An arginine on a helix, directly after two glutamates, is the most distinctive residue of the site considered here, on an IrrE N-terminal-like domain-containing protein. The binder is an antibody Fv. Nothing below has been measured: the structures are predicted, and every statement about binding is inferred from them.

Target sequence: MKIPNKVKVGAIDYDVEMKPFIEANGSRNYQGACEYTKTEISILEDISEERKQDTFIHELTHAIFYEAGFEDQDEDVINRIGKVLHQVIEDNDFK

Starting design: VH: EVQLEQSGAELMKPGASVKISCKATGYDIKIFYTEWIKQRPGHSLEWIGEINLHMGLTYYNEKVKGKVTFTADASSNTAYMQLSSLTSEDSAVYYCARGNGALEYWGQGTTLTVSS VL: DIELTQSPATLSVTPGDSVSLSCRASQSIERHLHWYQQKSHESPRLLIKYATTLESGIPSRFSGSGSGTDFTLSINSVETEDFGVYFCQQSKHLPFTFGGGTKLDIK

Predicted complex (target, then binder):
């Protein structure tokens, strides 16, 4: 899967950026983030290509839930749906 | 300070199972990948795989598919690797490590001896 | 899997010598190559990350160079505490892979 530099989620365009570090909840140790108010998905640049793909899908799943109106999101649900979403994208061709 | 402390050496018989622990201090194992590495005597290092609790992800090297299972316990800040159906080929030192690509922190290693 | 080939397999030197260790990747890994030192009965120790970046606490006599497929670890004026085995490792793609190692012996 190729990670785009921009993805449209509902009516919102999210920027997808590779960063040298990502800070969330006062910590610099995250490998990805989805910032709804900035419409930004961030991915740590130093991780493997496979981790970048997993990280992108995880954060995209957060964005999809948020833009669908689910502001109170469960990480277990995000992880489960994200895994299947990644598989669907990898195993199928979409125009 | 970041430290990884592994469980002690194990002497096992063929066919048994063993669980090696890796306790982290100085960081939350939930948000980092924990790497597992095997080293047989006189050989190079072999990556076994990794686990990340936050992402709900595990990766296993194809060479160990069906042999190993990774788990982790966020409340004790400890990662685990279970090896099943042990053979003499499993005799090695096993390391846990942490890093985003470069493995910056390593456990002290756990020696597993499988005696036939 | 990305194969890493290290050469030479063994290098015997006198303290004070300067040496270079080679690691070659089977395909481009850009700068996603790391170097480790392992002494007898110890865990590996990260020396150089991302081809050229010296890890904190590592003596400046160690340096790394290269990108793509050809990488070099250099030790300027080897000291007695430097002998051991040196491994390269790539993190561009899973599975992570290691080279076969170069043993640095004191002559």
């Amino acid at each position: 899967m190729k990670i785009p530099n921009k993805v449209k989620v509902g009516a919102i365009d999210y920027d997808v950026e590779m960063k040298p570090f990502i800070e969330a909840n006062g910590s610099r140790n995250y490998q990805g983030a989805c910032e709804y108010t900035k419409t930004e998905i961030s991915i740590l640049e130093d991780i493997s290509e496979e981790r970048k793909q997993d990280t992108f899908i995880h954060e995209l799943t957060h964005a999809i839930f948020y833009e669908a109106g689910f502001e109170d999101q469960d990480e277990d649900v995000i992880n489960r749906i994200g895994k299947v979403l990644h598989q669907v994208i990898e195993d199928n061709d979409f125009k | 300070e970041v430290q990884l402390e592994q469980s002690g050496a194990e002497l096992m018989k063929p066919g048994a199972s063993v669980k090696i622990s890796c306790k982290a201090t100085g960081y939350d194992i939930k948000i980092f990948y924990t790497e597992w590495i095997k080293q047989r005597p006189g050989h190079s290092l072999e990556w076994i795989g990794e686990i990340n609790l936050h992402m709900g992800l595990t990766y296993y090297n194809e060479k160990v598919k069906g042999k190993v299972t990774f788990t982790a316990d966020a409340s004790s800040n400890t990662a685990y690797m279970q090896l099943s159906s042990l053979t003499s080929e499993d005799s090695a030192v096993y390391y846990c490590a942490r890093g985003n690509g470069a493995l910056e922190y390593w456990g002290q290693g756990t020696t597993l001896t499988v005696s036939s | 899997d990305i194969e890493l080939t290290q050469s030479p397999a063994t290098l015997s030197v006198t303290p004070g010598d300067s040496v270079s260790l080679s690691c070659r990747a089977s395909q481009s890994i850009e700068r996603h190559l790391h170097w480790y030192q392992q002494k007898s009965h110890e865990s590996p120790r990260l020396l150089i990350k991302y081809a050229t970046t010296l890890e904190s606490g590592i003596p400046s006599r160690f340096s790394g160079s290269g990108s793509g497929t050809d990488f070099t670890l250099s030790i300027n004026s080897v000291e007695t505490e430097d002998f051991g085995v040196y491994f390269c490792q790539q993190s561009k793609h899973l599975p992570f892979t290691f080279g076969g190692g170069t043993k640095l012996d004191i002559k």

Numbering runs sequentially along each chain. Binder residues are prefixed VH or VL, and unprefixed residues belong to the target. In the starting model the arginine, Arg51, forms salt bridges with VH Glu35 and VH Glu50, while VH Tyr33 packs against it. CDR-H1 also meets the loop from Asn29 to Gln31, CDR-H2 lies against helical residues including Asp54, Asn79 and Lys83, and the light chain faces Asp46, Ser48, Glu49 and Glu50. Each trial modifies the best design so far, called the template, and is compared with it.

## Trial 1: Around Arg51

VH p.Glu35Asp, VH p.Glu50Lys and VL p.Phe96Leu together give a large predicted loss. The variant cannot be placed confidently on the target, so its contacts are unknown. In the template, both glutamates pair with Arg51, and VL Phe96 grazes Ser48 and Arg51. A positive lysine facing the arginine is a plausible cause, although the three changes cannot be separated.

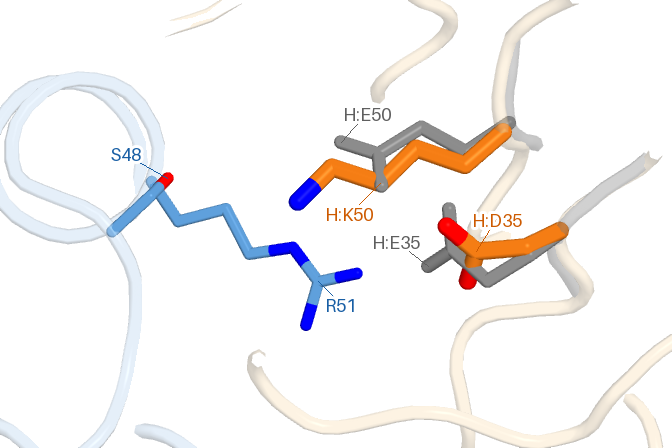
VH p.Glu50Lys and VH p.Glu35Asp, laid onto the template's pose, appear beside Ser48 and Arg51, with old side chains gray, new ones orange and target residues blue. In every panel, a dashed line is a polar contact in that particular model; the text follows the consensus of the predictions, so the two can differ.

## Trial 2: CDR-H1

With VH p.Ile31Asn and VH p.Glu35Trp, predicted affinity falls. The isoleucine packs against Asn29 and Tyr30, which the polar asparagine only skims. The uncharged tryptophan gives up the salt bridge to Arg51 and finds no lasting partner. VL Phe96 settles against Ser48, but this apparently does not compensate.

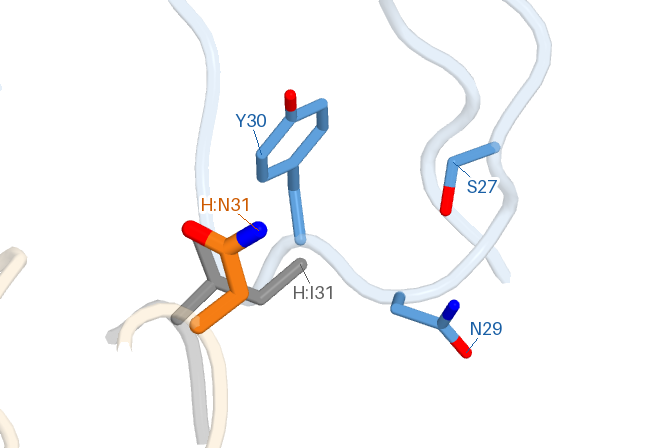
VH p.Ile31Asn is shown with Ser27, Asn29 and Tyr30.

## Trial 3: Opposite two target loops

The variant carrying VH p.Ile31Met, VH p.Asn100Gln and VL p.His32Phe is superior by the score and becomes the template. VL Phe32 packs against Asp46, which the histidine only brushes, so the larger ring may fill this edge better. The other substitutions shed contacts. VH Met31 keeps Tyr30 but not Asn29. VH Gln100 retains packing on Leu44 and a backbone hydrogen bond to Arg51, while losing the asparagine's hydrogen bond to Gln31 and its packing on Ile47. The contacts explain the gain only partly, and all three changes carry forward.

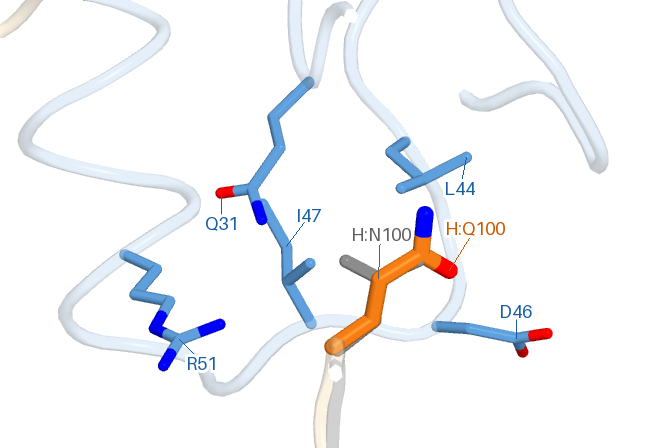
VH p.Asn100Gln is shown with Gln31, Leu44, Asp46, Ile47 and Arg51.

## Trial 4: CDR-H1, CDR-H3 and CDR-L3

Combining VH p.Phe32Tyr, VH p.Gly101Arg and VL p.Leu94Thr is predicted to diminish binding. VH Tyr32 packs on Asn29 as before. Where the glycine scarcely reaches Asp46, VH Arg101 packs on Leu44 and Asp46 and hydrogen-bonds to the Pro20 backbone. VL Thr94 keeps its backbone bond to Glu50 but lacks the leucine's packing there. VH Gln100 and VL Phe96 also gain contacts, so the enlarged interface does not explain the result. Lost packing at Glu50, or the cost of replacing a loop glycine, may contribute.

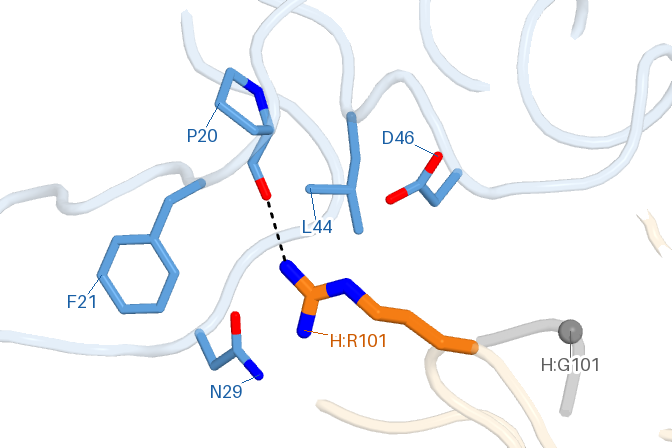
VH p.Gly101Arg is shown with Pro20, Phe21, Asn29, Leu44 and Asp46.

## Trial 5: CDR-H1 and CDR-L3

Predicted binding is reduced by VH p.Tyr33Pro, VL p.Ser91Gly and VL p.Leu94Phe. Locally, little changes: the proline still packs on Gln31 and Arg51, the glycine remains marginal to Ser48, and the phenylalanine holds Glu50 while adding Ser48. Elsewhere, VH Met55 and VL Phe96 gain packing, but VH His54 leaves Glu75, VH Gly56 loses its backbone bond to Lys83, and VL His93 stops packing on Glu50. Proline and glycine both alter backbone freedom and may shift the overall fit.

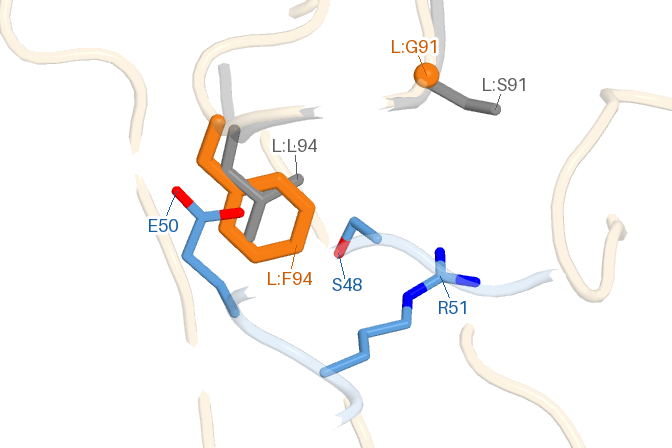
VL p.Leu94Phe and VL p.Ser91Gly are shown with Ser48, Glu50 and Arg51.

## Trial 6: CDR-H2 and CDR-H3

VH p.His54Phe with VH p.Ala102Gly leaves predicted binding essentially unchanged, and the template stays. Either ring packs against Glu75, and the hydrogen bond to Asn79 survives because it comes from the backbone. Neither residue at VH 102 makes a persistent target contact.

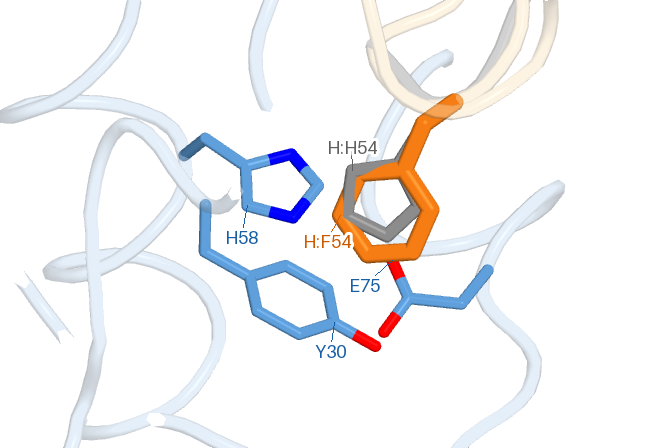
VH p.His54Phe is shown with Tyr30, His58 and Glu75.

## Trial 7: Beside Asp46

After VH p.Gln100Arg and VL p.Tyr50Ile, predicted affinity falls sharply. The arginine keeps Leu44 and forms a salt bridge with Asp46, but loses the backbone bond to Arg51. Meanwhile, the template's salt bridge from VL Arg31 to Asp46 disappears, so one ion pair merely replaces another. The isoleucine hardly reaches Asp46, whereas the tyrosine packs on it and hydrogen-bonds to its backbone. These losses seem to outweigh new packing of VH Met31 on Asn29.

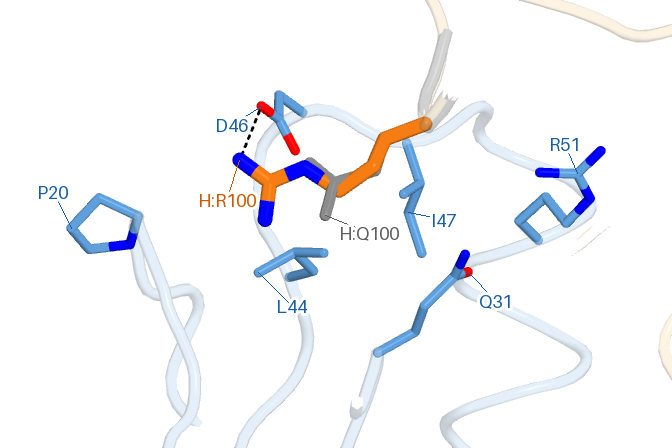
VH p.Gln100Arg is shown with Pro20, Gln31, Leu44, Asp46, Ile47 and Arg51.

## Trial 8: CDR-H2 and CDR-L2

VH p.Leu57Ile, VH p.Tyr59Asp and VL p.Tyr50Phe yield no appreciable predicted change, and are not retained. VH Ile57 keeps Asp54 but loses Lys83, and VH Asp59 replaces a hydrogen bond to Asp54 with a nearby like charge. VH Gln100 also loses its backbone bond to Arg51. The contacts do not explain why this is tolerated. VL Phe50 packs on Asp46 without a hydrogen bond, which, beside trial 7, suggests that the ring matters more than the hydroxyl.

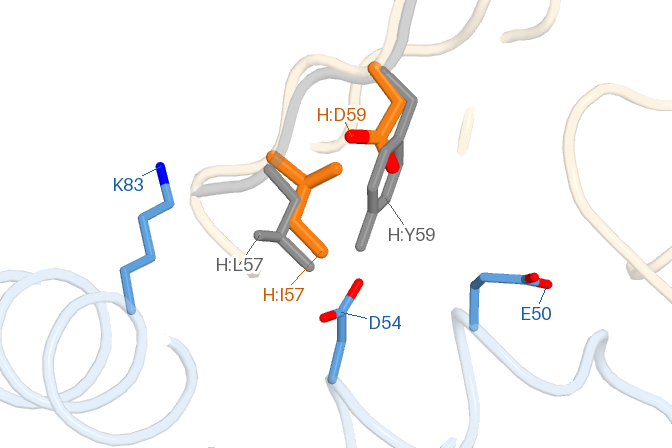
VH p.Leu57Ile and VH p.Tyr59Asp are shown with Glu50, Asp54 and Lys83.

## Trial 9: CDR-H2 and CDR-L3

The pair VH p.Tyr59Arg and VL p.Phe96Val is level with the template by the score and is set aside. The arginine turns the hydrogen bond to Asp54 into a salt bridge, while the valine loses the phenylalanine's faint contacts with Ser48 and Arg51. Since opposite charges at VH 59 both appear in neutral trials, charge there probably matters little.

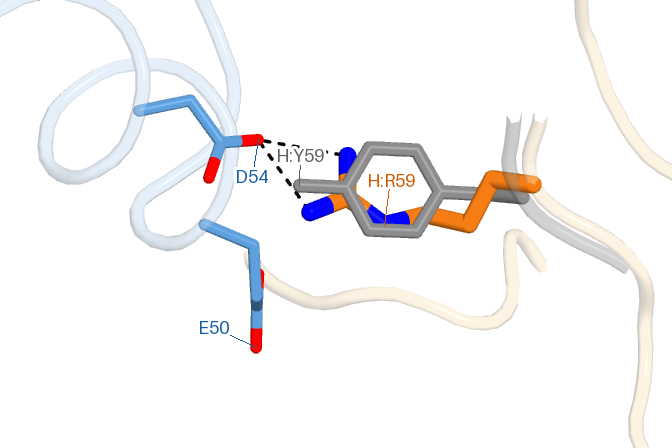
VH p.Tyr59Arg is shown with Glu50 and Asp54.

## Trial 10: CDR-H1 and CDR-H2

A variant with VH p.Phe32Asp, VH p.Glu50Leu and VH p.Gly56Leu is inferior by the score. VH Asp32 abandons Asn29 and only grazes Gln31. VH Leu50 cannot form the salt bridge and scarcely meets Arg51. VH Leu56 preserves the backbone bond to Lys83 and adds packing on Asn79, while VL Phe96 gains Ser48 and VL Lys92 loses packing on Glu49. As in trial 2, removing an acid from Arg51 accompanies a predicted loss, though again among other changes.

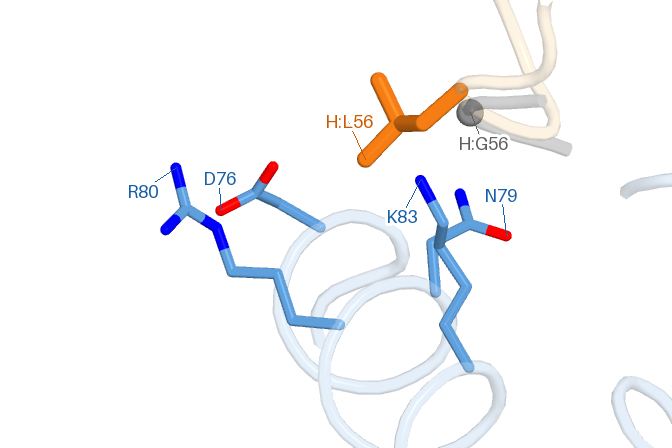
VH p.Gly56Leu is shown with Asp76, Asn79, Arg80 and Lys83.

## Trial 11: Larger side chains

VH p.Gly56Gln, VH p.Leu57Phe and VL p.Phe96Trp produce a predicted loss. The glutamine keeps the backbone bond to Lys83, packs on Asn79 and hydrogen-bonds to Asp76. The tryptophan turns a glancing contact with Arg51 into packing. VH Phe57 keeps Asp54 and loses Lys83, but that loss is tolerated in trial 8. The added bulk may strain the fit, although the contacts offer no clear cause.

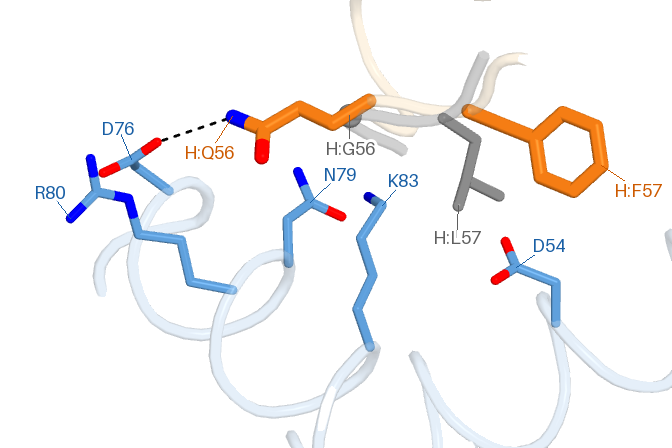
VH p.Gly56Gln and VH p.Leu57Phe are shown with Asp54, Asp76, Asn79, Arg80 and Lys83.

## Trial 12: The heavy-chain loops

Predicted affinity rises with VH p.Glu35Asp, VH p.His54Phe and VH p.Ala102Gly, and all three enter the template. VH Phe54 preserves the contacts with Glu75 and Asn79, and VH Gly102 makes none that persist. Those two changes are neutral on the same template in trial 6, which points to VH Asp35, at least in their company. It keeps the salt bridge to Arg51, and its shorter side chain may hold the charge in a better position. It is therefore unlikely to be the main liability in trial 1.

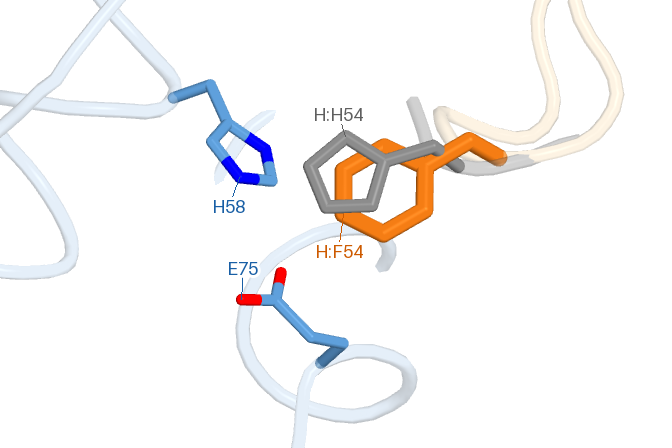
VH p.His54Phe is shown with His58 and Glu75.

## Trial 13: Along CDR-H2

The reversion VH p.Phe54His, together with VH p.Gly56Asp, is predicted to boost binding, giving a new template. The histidine makes the same contacts as the phenylalanine. VH Asp56 retains the glycine's backbone bond to Lys83, packs against Asn79 and Lys83, and forms a salt bridge with the lysine. VH Met55 additionally reaches Gln31. Leucine and glutamine at VH 56 also pack on Asn79 in less favorable variants, so the complementary charge is the likeliest advantage, though it is not tested alone.

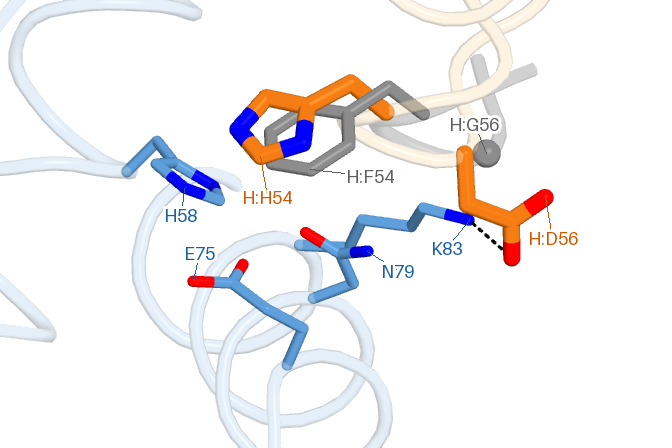
VH p.Phe54His and VH p.Gly56Asp are shown with His58, Glu75, Asn79 and Lys83.

## Trial 14: Opposite Asn29 and Ser48

With VH p.Phe32Leu and VL p.Ser91Asn, predicted binding is greatly reduced. The leucine still packs on Asn29, and the asparagine skims Ser48, where the serine skims both Ile47 and Ser48. Further away, VL Phe96 gains Ser48, but packing is lost between VH Met55 and Gln31, VH Leu57 and Lys83, and VL His93 and Glu50. The substituted residues may help position their loops, since their own contacts do not account for so large an effect.

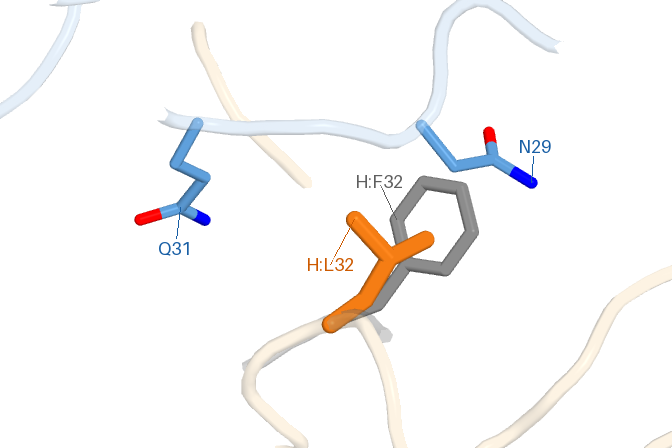
VH p.Phe32Leu is shown with Asn29 and Gln31.

## Trial 15: Opposite Asn29 and Lys83

VH p.Phe32Gly, VH p.Tyr33Phe and VH p.Asp56Ser are together predicted to diminish binding. The glycine loses Asn29, while VH Phe33 packs on Gln31 and Arg51 as the tyrosine does. VH Ser56 hydrogen-bonds to Asn79 and keeps the backbone bond to Lys83, but forfeits the salt bridge and packing with that lysine. VH Leu57 also leaves Lys83, and VH Gly99 loses a backbone bond to Arg51. New contacts from VH Met55, VH Tyr59 and VH Arg98 apparently cannot offset these losses.

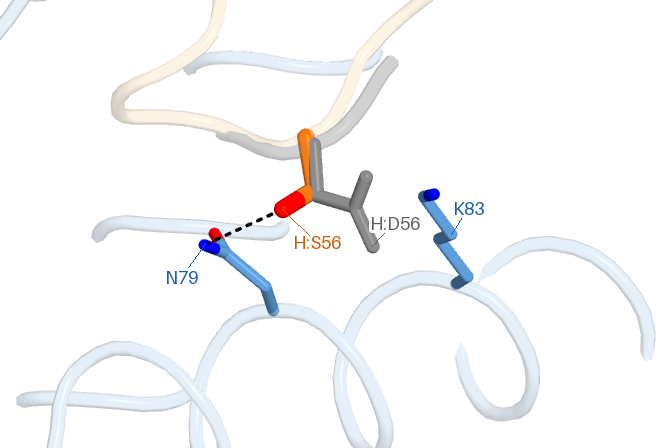
VH p.Asp56Ser is shown with Asn79 and Lys83.

## What the target favors

The best design comes from trial 13. It carries VH p.Ile31Met, VH p.Glu35Asp, VH p.Gly56Asp, VH p.Asn100Gln, VH p.Ala102Gly and VL p.His32Phe. It is far superior to the starting design by the score, and its interface is confidently predicted.

Final design: VH: EVQLEQSGAELMKPGASVKISCKATGYDIKMFYTDWIKQRPGHSLEWIGEINLHMDLTYYNEKVKGKVTFTADASSNTAYMQLSSLTSEDSAVYYCARGQGGLEYWGQGTTLTVSS VL: DIELTQSPATLSVTPGDSVSLSCRASQSIERFLHWYQQKSHESPRLLIKYATTLESGIPSRFSGSGSGTDFTLSINSVETEDFGVYFCQQSKHLPFTFGGGTKLDIK

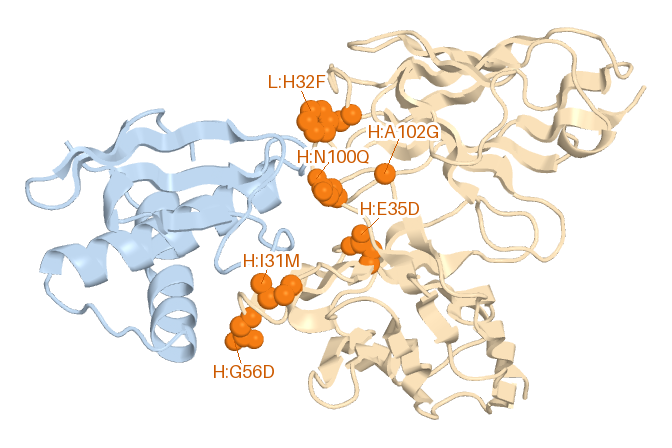
The final complex shows the target in pale blue, the binder in pale orange and the side chains that differ from the start as orange spheres.

The predictions favor acids facing two of the target's basic residues: VH Asp35 and VH Glu50 at Arg51, and VH Asp56 at Lys83. VH Tyr33 packs on Arg51, and the backbones of VH Gly99 and VH Gln100 bond to it. The Asn29–Tyr30 loop appears to suit nonpolar packing from VH Met31 and VH Phe32. Asp46 takes two aromatic rings, VL Phe32 and VL Tyr50, and a positive partner, VL Arg31. VL Lys92, VL His93 and VL Leu94 hold Glu49 and Glu50 through charge, hydrogen bonds and packing. There is more latitude at VH 59, and either histidine or phenylalanine serves at VH 54.

Because the substitutions come in groups, the cautions are provisional. The predictions disfavor removing or reversing the negative charges at Arg51, replacing VH Phe32 or VL Ser91, losing the ring at VL 50, and placing arginine at VH 100 or VH 101. They also give little support to adding bulk for the sake of extra contacts, favoring short, complementary charges within the existing fit.